The target was an aldehyde-activating protein from Pseudomonadota: MNGTCLCGTVSLTTGAQKEIGACHCTYCRRWSGGPMLAVHCGPDVTISGQDRISVYQSSDWAERAFCSNCGSHLYYKLLSNGHYFVPAGIFDTTDFELVSQIYIDKKPPYYAFANQTRTMTEQEVIAAYGTPDATSQA

The starting design was a 63-residue minibinder: GQRRRERRERRRLLAALEELFRLFFKRHGKRGLLKKARRRIRRMSLKELRDYNNRMSAKFSAQ

Predicted starting complex, target first:
Amino acid sequence: MNGTCLCGTVSLTTGAQKEIGACHCTYCRRWSGGPMLAVHCGPDVTISGQDRISVYQSSDWAERAFCSNCGSHLYYKLLSNGHYFVPAGIFDTTDFELVSQIYIDKKPPYYAFANQTRTMTEQEVIAAYGTPDATSQA
Amino acid sequence: GQRRRERRERRRLLAALEELFRLFFKRHGKRGLLKKARRRIRRMSLKELRDYNNRMSAKFSAQ
């Protein structure tokens, strides 16, 4: 599937994905102007126009990137494993399903999604790292 | 061969997860959980590590 920034200078190509997650944390809301609705694309993302991208390392483990011409947010990337999370709105396709919300306890009261999704609070995210047994959490 | 590629992939997945655990637990004042988390992932099969890395990456997409 293919996506572009608003001005068309930067494009991304990656494998087909169907699922969107929302993050309500304060970093995502400050960066995006609302919750970040992202597609988990994994490490295999091809970017055209890389020299027109600005990168900001937003935490010790992640960077956020945007088009230096139009400001369109292009990805959040985990540094240790290279996984990309791309705003769903930059892709040409709209064939997605919102399936999860994280940091739901950081969501402000002025919005809510009508979608029925699984949710995690910050405490639940932290606890999931403390219990890395994949079979007990699947 | 295939066994060599799988051992290399396993090492990469473990290293990436340990780095994420170290940084995340440091940020949240939970460094005491690092040893336990490291011990558990070292017992996982390659298939389990692939699945776990994907699920935990989605949770790291915050902050």
């Amino acid at each position: 599937m293919n996506g572009t920034c608003l001005c068309g200078t930067v494009s991304l190509t990656t494998g087909a994905q169907k699922e969107i997650g929302a993050c309500h944390c304060t970093y995502c809301r400050r960066w995006s102007g609302g919750p970040m609705l992202a597609v988990h694309c994994g490490p295999d993302v091809t970017i055209s126009g890389q020299d027109r991208i600005s990168v900001y390392q937003s935490s010790d483990w992640a960077e956020r990137a945007f088009c230096s011409n139009c400001g369109s947010h292009l990805y959040y990337k985990l540094l240790s494993n290279g996984h990309y999370f791309v705003p769903a709105g930059i892709f040409d396709t709209t064939d997605f399903e919102l399936v999860s919300q994280i940091y739901i306890d950081k969501k402000p009261p002025y919005y809510a999604f009508a979608n029925q999704t699984r949710t995690m609070t910050e405490q639940e995210v932290i606890a999931a790292y403390g219990t890395p047994d994949a079979t007990s959490q699947a | 061969g295939q066994r060599r590629r799988e051992r290399r992939e396993r090492r990469r997945l473990l290293a990436a997860l340990e780095e994420l655990f170290r940084l995340f637990f440091k940020r949240h004042g939970k460094r005491g959980l690092l040893k336990k988390a490291r011990r558990r992932i070292r017992r996982m099969s390659l298939k389990e590590l692939r699945d776990y890395n994907n699920r935990m990456s989605a949770k790291f997409s915050a902050q």

The binder met the site mainly through helices 1 and 3 and a short C-terminal tail. Helix 1 lay across target W61, S80, I126 and Y129. Helix 3 reached target N81, H83, M120, A128 and Y129, and the tail rested by target Y27, Y76 and F85. All structures and outcomes here were computed with a structural model, so they are plausible predictions that no measurement has checked. Each round was built on, and compared with, the best design so far, called the reference.

## Round 1

The substitutions were L23→D, Y52→F and Q63→M. In helix 1, L23 had rested on target D60 and W61; in helix 3, Y52 had grazed target A128 and Y129; and terminal Q63 had touched target Y27 and W61.

The predicted verdict was a greatly impaired binder, and the starting design was kept. The variant could not be placed reliably, so its contacts offered no explanation, though an aspartate beside target D60 may have been repelled.

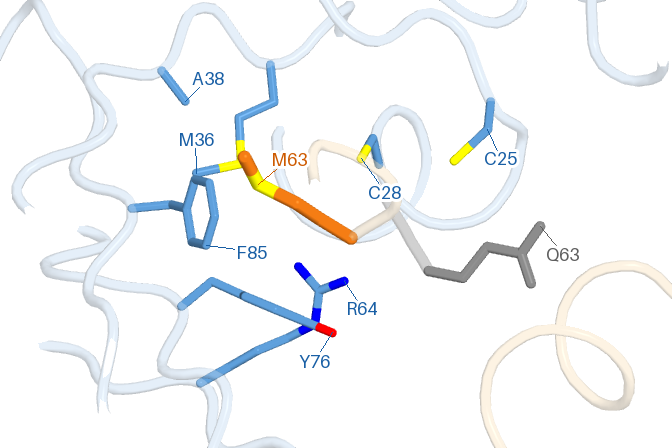
Binder Q63→M with target C25, R64 and Y76, showing the old side chain in gray, the new in orange and target residues in blue. Dashes in these pictures mark polar contacts in a single prediction; the description keeps to bonds found in a majority of the models.

## Round 2

A16→Q and L20→Y enlarged two helix 1 residues. A16 had touched target S80 and N81, its backbone hydrogen bonding to S80, while L20 had lain against target W61 and S80.

According to the model, the pair decreased binding, and it was dropped. No dependable arrangement emerged; perhaps there was little room near target S80.

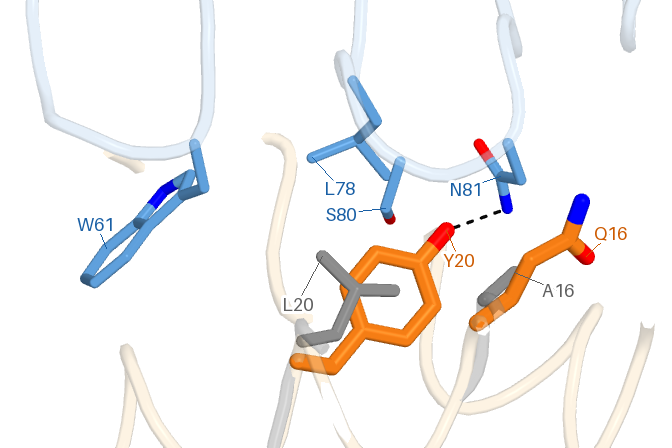
Binder L20→Y and A16→Q with target W61, L78, S80 and N81.

## Round 3

F60→M and S61→M fell where helix 3 became the tail. F60 had contacted target L78 and Y129, with a backbone hydrogen bond to target Y76. S61 had touched target Y76 and F85.

The pair made for a better predicted binder, which became the reference. Binder M60 kept the old contacts and added target W61, while binder M61 reached target C23, M36, A38 and F85. Methionine probably filled nonpolar space that serine could not, although neither substitution was tested alone.

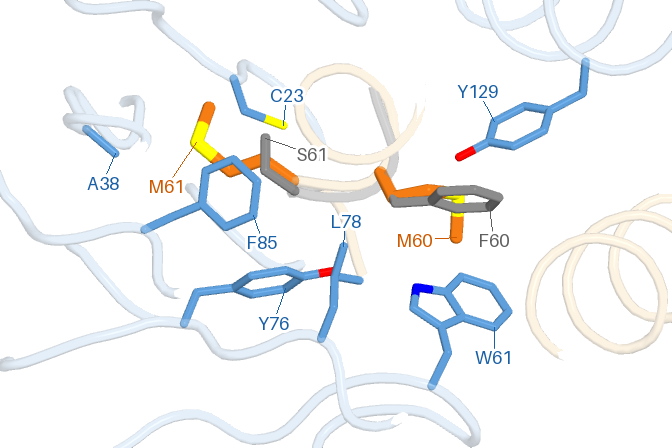
Binder S61→M and F60→M with target C23, A38, W61 and F85.

## Round 4

L20→S came with M56→E and A58→R in helix 3. L20 had leaned on target W61. M56 had touched target A128 and Y129, its backbone bonding to the latter, and A58 had only brushed target H40, F85 and I102.

Computed against the reference, the outcome was strongly positive for binding, and all three were carried forward. Binder S20 hydrogen bonded to target S80 and, through its backbone, to target Y129. E56 bonded to the backbone of target G130. R58 lay along target H40, F85 and A138, bonding to H40 and the A138 backbone. Binder K30 and Y52 also gained bonds to the target backbone. This polar network probably explained the shared gain.

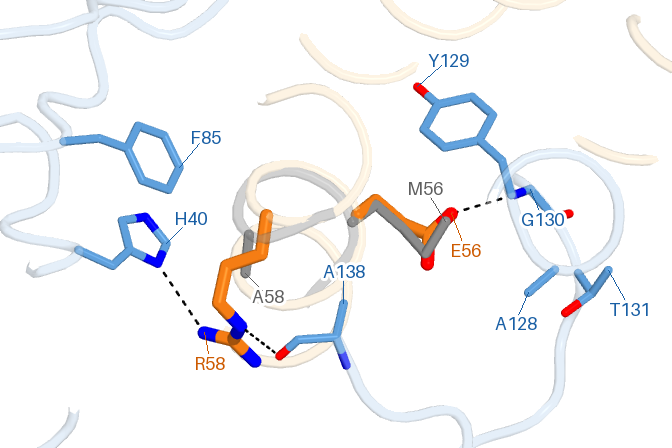
Binder A58→R and M56→E with target H40, F85, G130 and A138.

## Round 5

This round combined H28→M, S57→W and R58→W. In helix 1, H28 had touched target I126; in helix 3, S57 had bonded to target N81, and R58 to target H40 and A138.

The model's verdict was a severely impaired binder, so the reference stood. The binder shifted, putting M28 on target E122, W57 on target M120, A128 and T135, and W58 on target L78. Two bulky rings probably could not fit where the polar residues had bonded.

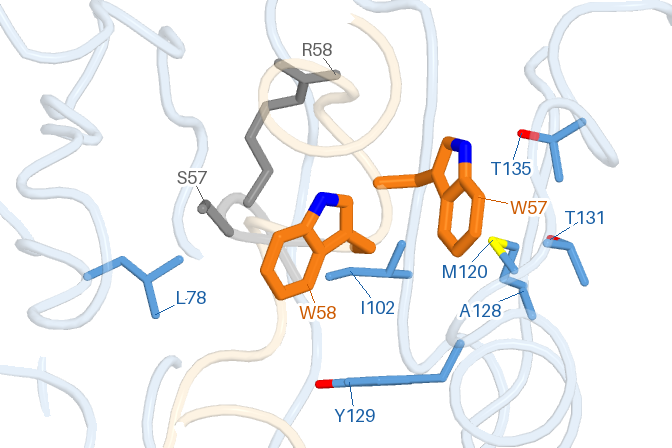
Binder S57→W and R58→W with target L78, M120 and T135, the old binder overlaid on the new pose.

## Round 6

The substitutions were F25→Y in helix 1 and K59→L in helix 3. F25 had touched target Y129. K59 had stretched across target V125, A128, Y129 and A138 and bonded to target S136.

In the model, binding decreased, and neither was kept. Binder Y25 still met target Y129, while L59 added target M120 but lost the S136 bond. The contacts did not clearly explain the decline.

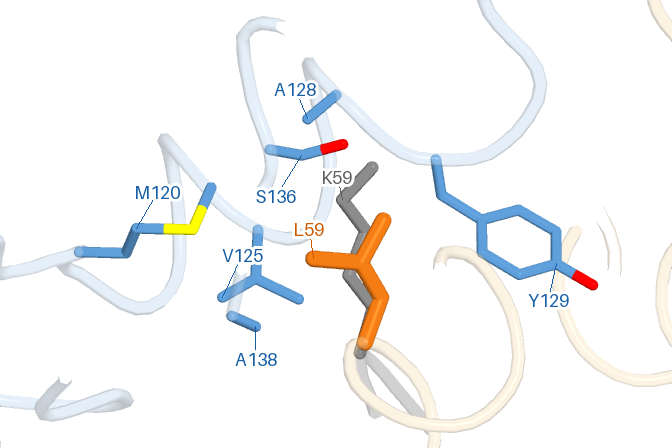
Binder K59→L with target M120, V125, Y129 and S136.

## Round 7

S57→A and Q63→M replaced two polar residues. S57 had bonded to target N81. Q63 had rested on target Y27 and W61, its backbone bonding to target S58.

Together they made for a far worse predicted binder and were discarded. The model found no trustworthy placement, leaving open whether the lost hydroxyl or the altered tail mattered more.

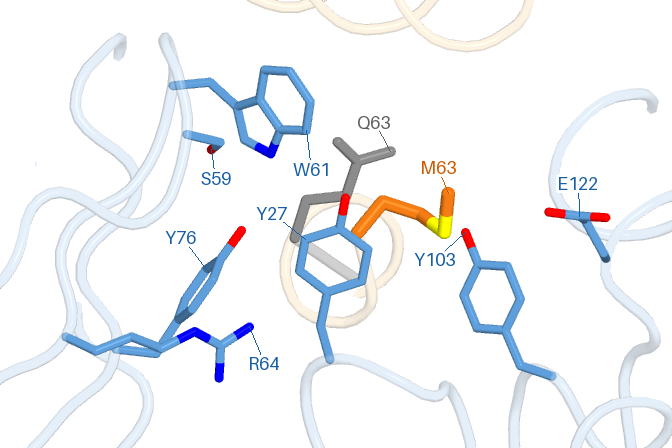
Binder Q63→M with target Y27, W61, R64 and Y103.

## Round 8

A16→Q was paired with S20→V. A16 had touched target N81, and S20 had bonded to target S80 and Y129.

The computed outcome was strongly negative for binding, leaving the reference in place. Binder Q16 bonded to the backbone of target S80, but V20 merely touched target W61, and binder E19 lost contact with target S80. The new bond probably could not make up for those lost with the serine.

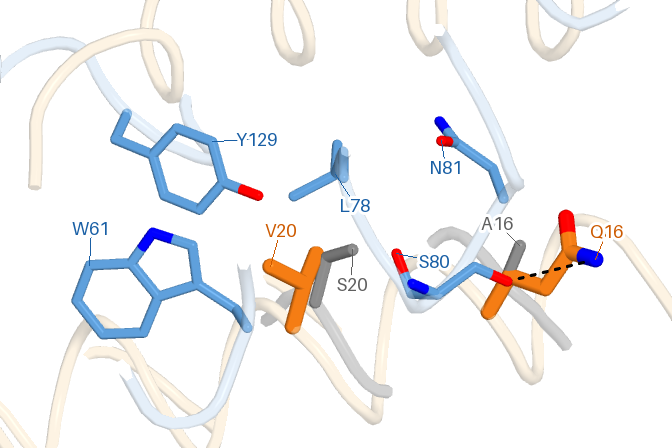
Binder A16→Q and S20→V with target W61, S80, N81 and Y129.

## Round 9

Next came S20→F, R40→K and M61→W. S20 had bonded to target S80 and Y129, R40 in helix 2 had touched target P132, and M61 had nestled among target C23, A38, Y76 and F85.

The predicted verdict was an impaired binder, which was set aside. Binder F20 lay on target W61 and Y129, K40 bonded to the target T131 backbone, and the new tryptophan added target A22, M36 and I102. Broader contact apparently did not offset the hydrogen bonds lost at binder positions 20, 30 and 52.

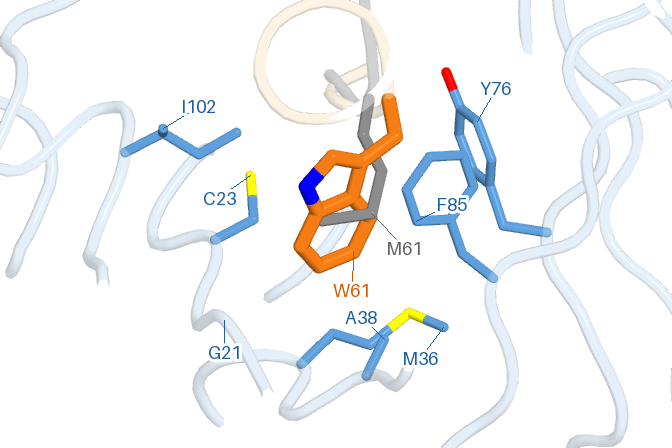
Binder M61→W with target C23, M36, F85 and I102.

## Round 10

F24→M and R27→Q in helix 1 accompanied E56→N. F24 had covered target I126 and Y129, R27 had touched target W61, and E56 had met target Y129 and bonded to the G130 backbone.

According to the model, binding fell sharply, and the reference stayed. Binder M24 lost target I126, Q27 kept target W61, and N56 bonded to target Y129 instead of G130. Binder S20 also lost its bond to target S80, so several losses may have added up.

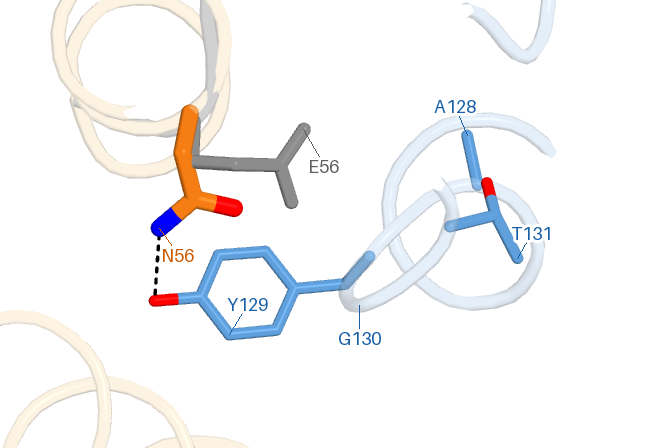
Binder E56→N with target A128, Y129, G130 and T131.

## Round 11

E56→M, R58→A and M61→S restored starting residues. E56 had bonded to target G130, R58 to target H40 and A138, and M61 had contacted target C23, A38, Y76 and F85.

The reversals made for a much worse predicted binder and were not kept. Binder M56 lost the bond to target G130, A58 scarcely reached the target, and S61 retained only target Y76 and F85. This suggested that the three replaced residues mattered as a group.

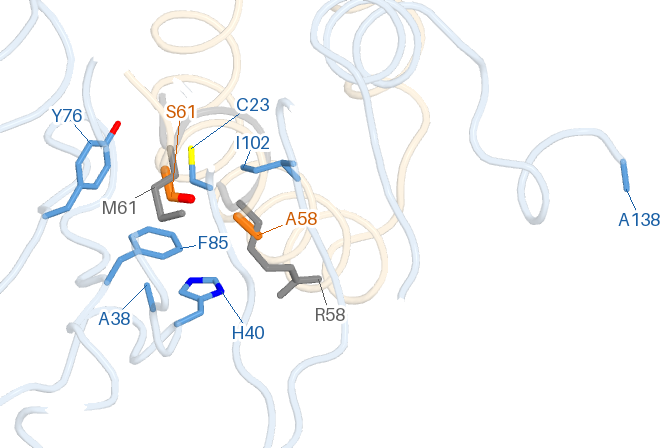
Binder M61→S and R58→A with target C23, A38, H40 and F85.

## Round 12

The substitutions were F21→Y, F24→Y and K59→I. In helix 1, F21 had lain on target Y129 and G130, and F24 on target I126 and Y129. K59 had also met target Y129 and its neighbours, bonding to target S136.

Computed against the reference, the result was strongly negative for binding, and the variant was dropped. Its placement was too uncertain to interpret, though burying new hydroxyls or putting a branched isoleucine in a helix can be costly.

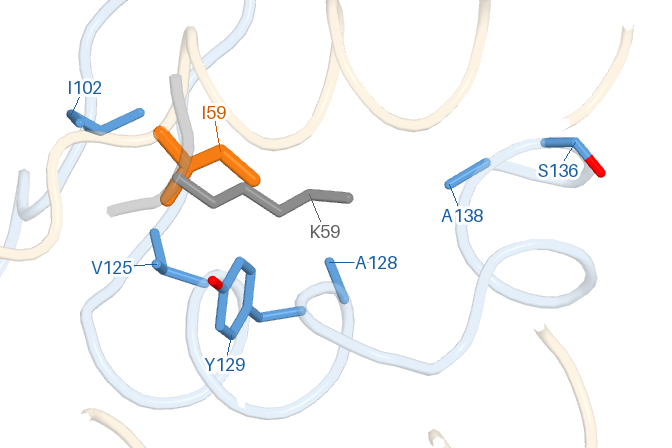
Binder K59→I with target V125, A128, Y129 and S136.

## Round 13

This round combined S20→K, N53→L and Q63→L. S20 had bonded to target S80 and Y129, N53 in helix 3 to target N81 and H83, and Q63 had touched target Y27 and W61.

The modelled verdict was a greatly impaired binder, and the reference held. No reliable complex was obtained. Replacing three neutral polar side chains at once may have removed too much anchoring.

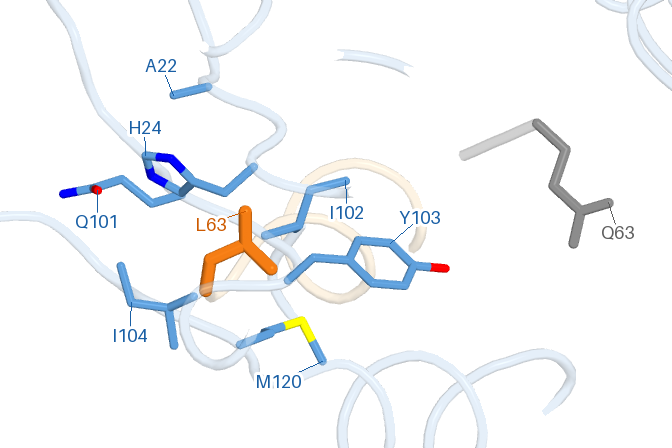
Binder Q63→L with target H24, I102 and Y103, the variant overlaid on the earlier design's pose.

## Round 14

L23→V, K59→L and A62→I came together. L23 had touched target W61, and K59 had spanned target V125, A128, Y129, S136 and A138. In the tail, A62 had met target C25 and Y103, its backbone bonding to target Y76.

The model predicted a large decrease in binding, so none was retained. Binder V23 kept target W61, and L59 again reached target M120. I62 touched target W61 and Y103 but lost C25 and the Y76 bond, hinting that a larger side chain unseated the tail.

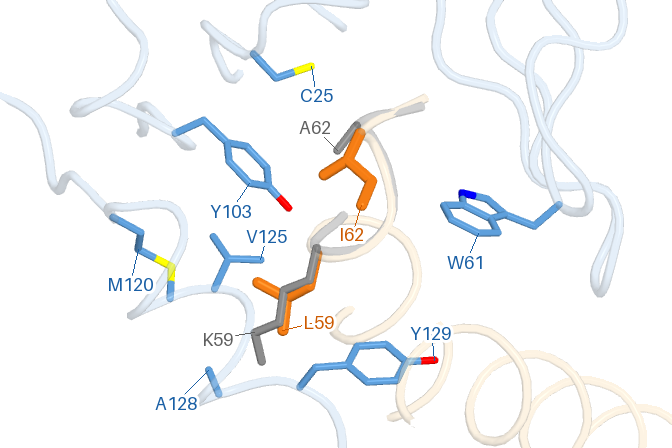
Binder K59→L and A62→I with target C25, W61, Y103 and M120.

## Round 15

Y52→H, N53→D and K59→Q all lay in helix 3. Y52 had bonded to the backbones of target G130 and T131, N53 to target N81 and H83, and K59 to target S136 while covering V125, A128, Y129 and A138.

These made for a far worse predicted binder and were discarded. Binder H52 bonded only to target G130, and D53 only to target N81. Q59 touched target M120 and V125 and made a backbone bond to target Y103, but left A128 and Y129. A looser hold along helix 3 was the likely cause.

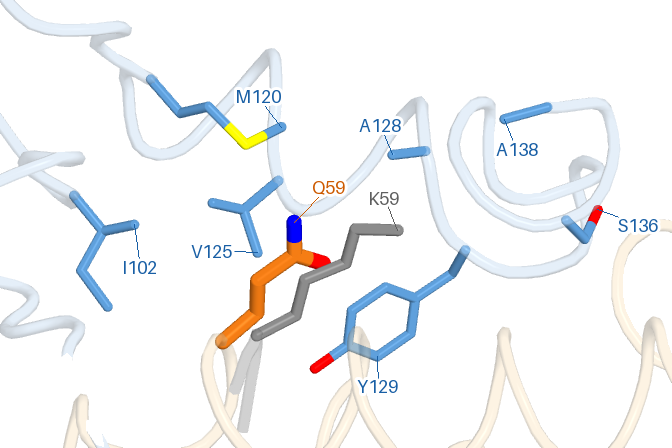
Binder K59→Q with target M120, V125, A128 and Y129.

## Round 16

The substitutions were H28→Y, N53→D and K59→L. H28 had touched target I126, N53 had bonded to target N81 and H83, and K59 had spanned target V125, A128, Y129, S136 and A138.

The computed outcome was positive for binding, and this became the reference. Binder Y28 stayed on target I126, D53 kept both partners, and L59 covered target M120, V125, A128 and Y129. Binder S57 gained a bond to target H83 and contact with F85. Helix 3 may have seated better, but D53 and L59 had each appeared in losing variants and Y28 was never tested alone, so the credit belonged to the combination.

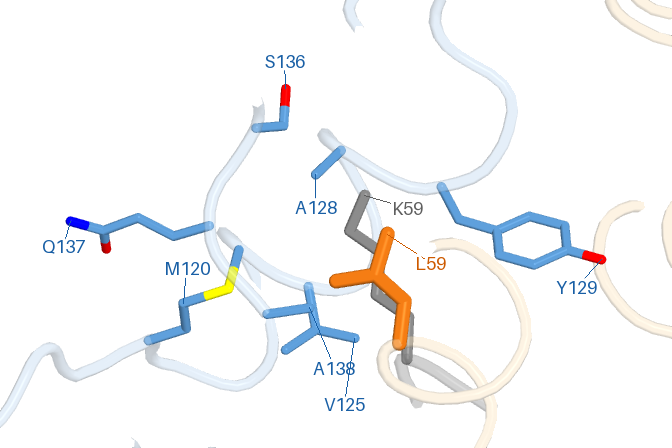
Binder K59→L with target M120, V125, A128 and Y129.

## The resulting design

The best design carried the substitutions of rounds 3, 4 and 16: GQRRRERRERRRLLAALEESFRLFFKRYGKRGLLKKARRRIRRMSLKELRDYDNRESRLMMAQ

It was predicted to be a far better binder than the start, with a confidently modelled interface.

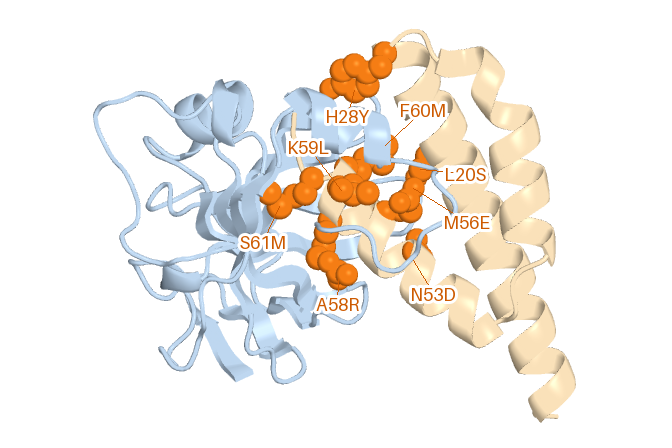
The whole final complex, with the target in pale blue, the binder in pale orange and side chains that differ from the start as orange spheres.

The predictions favored a nonpolar cover over the target surface formed by W61, I126 and Y129, supplied by binder F21, L23, F24, F25, Y28, L59 and M60. Leucine at 59 came out ahead only alongside Y28 and D53. Around that cover they favored hydrogen bonding side chains: a small serine at 20 for target S80, Y52 and E56 for the backbone around target G130, D53 or N53 and S57 for target N81 and H83, and a long arginine at 58 for target H40. In the tail they favored a flexible methionine at 61 against target C23, A38 and F85, a small alanine at 62 and glutamine at 63.

Because substitutions always came in groups, the cautions are inferences. The predictions disfavored variants with larger residues at binder positions 16, 20 or 62, tryptophan at 57, 58 or 61, aspartate at 23, or replacements for the helix 1 phenylalanines. Every variant that replaced Q63 lacked a reliable placement. Added bulk tended to fare poorly when it came at the expense of existing hydrogen bonds.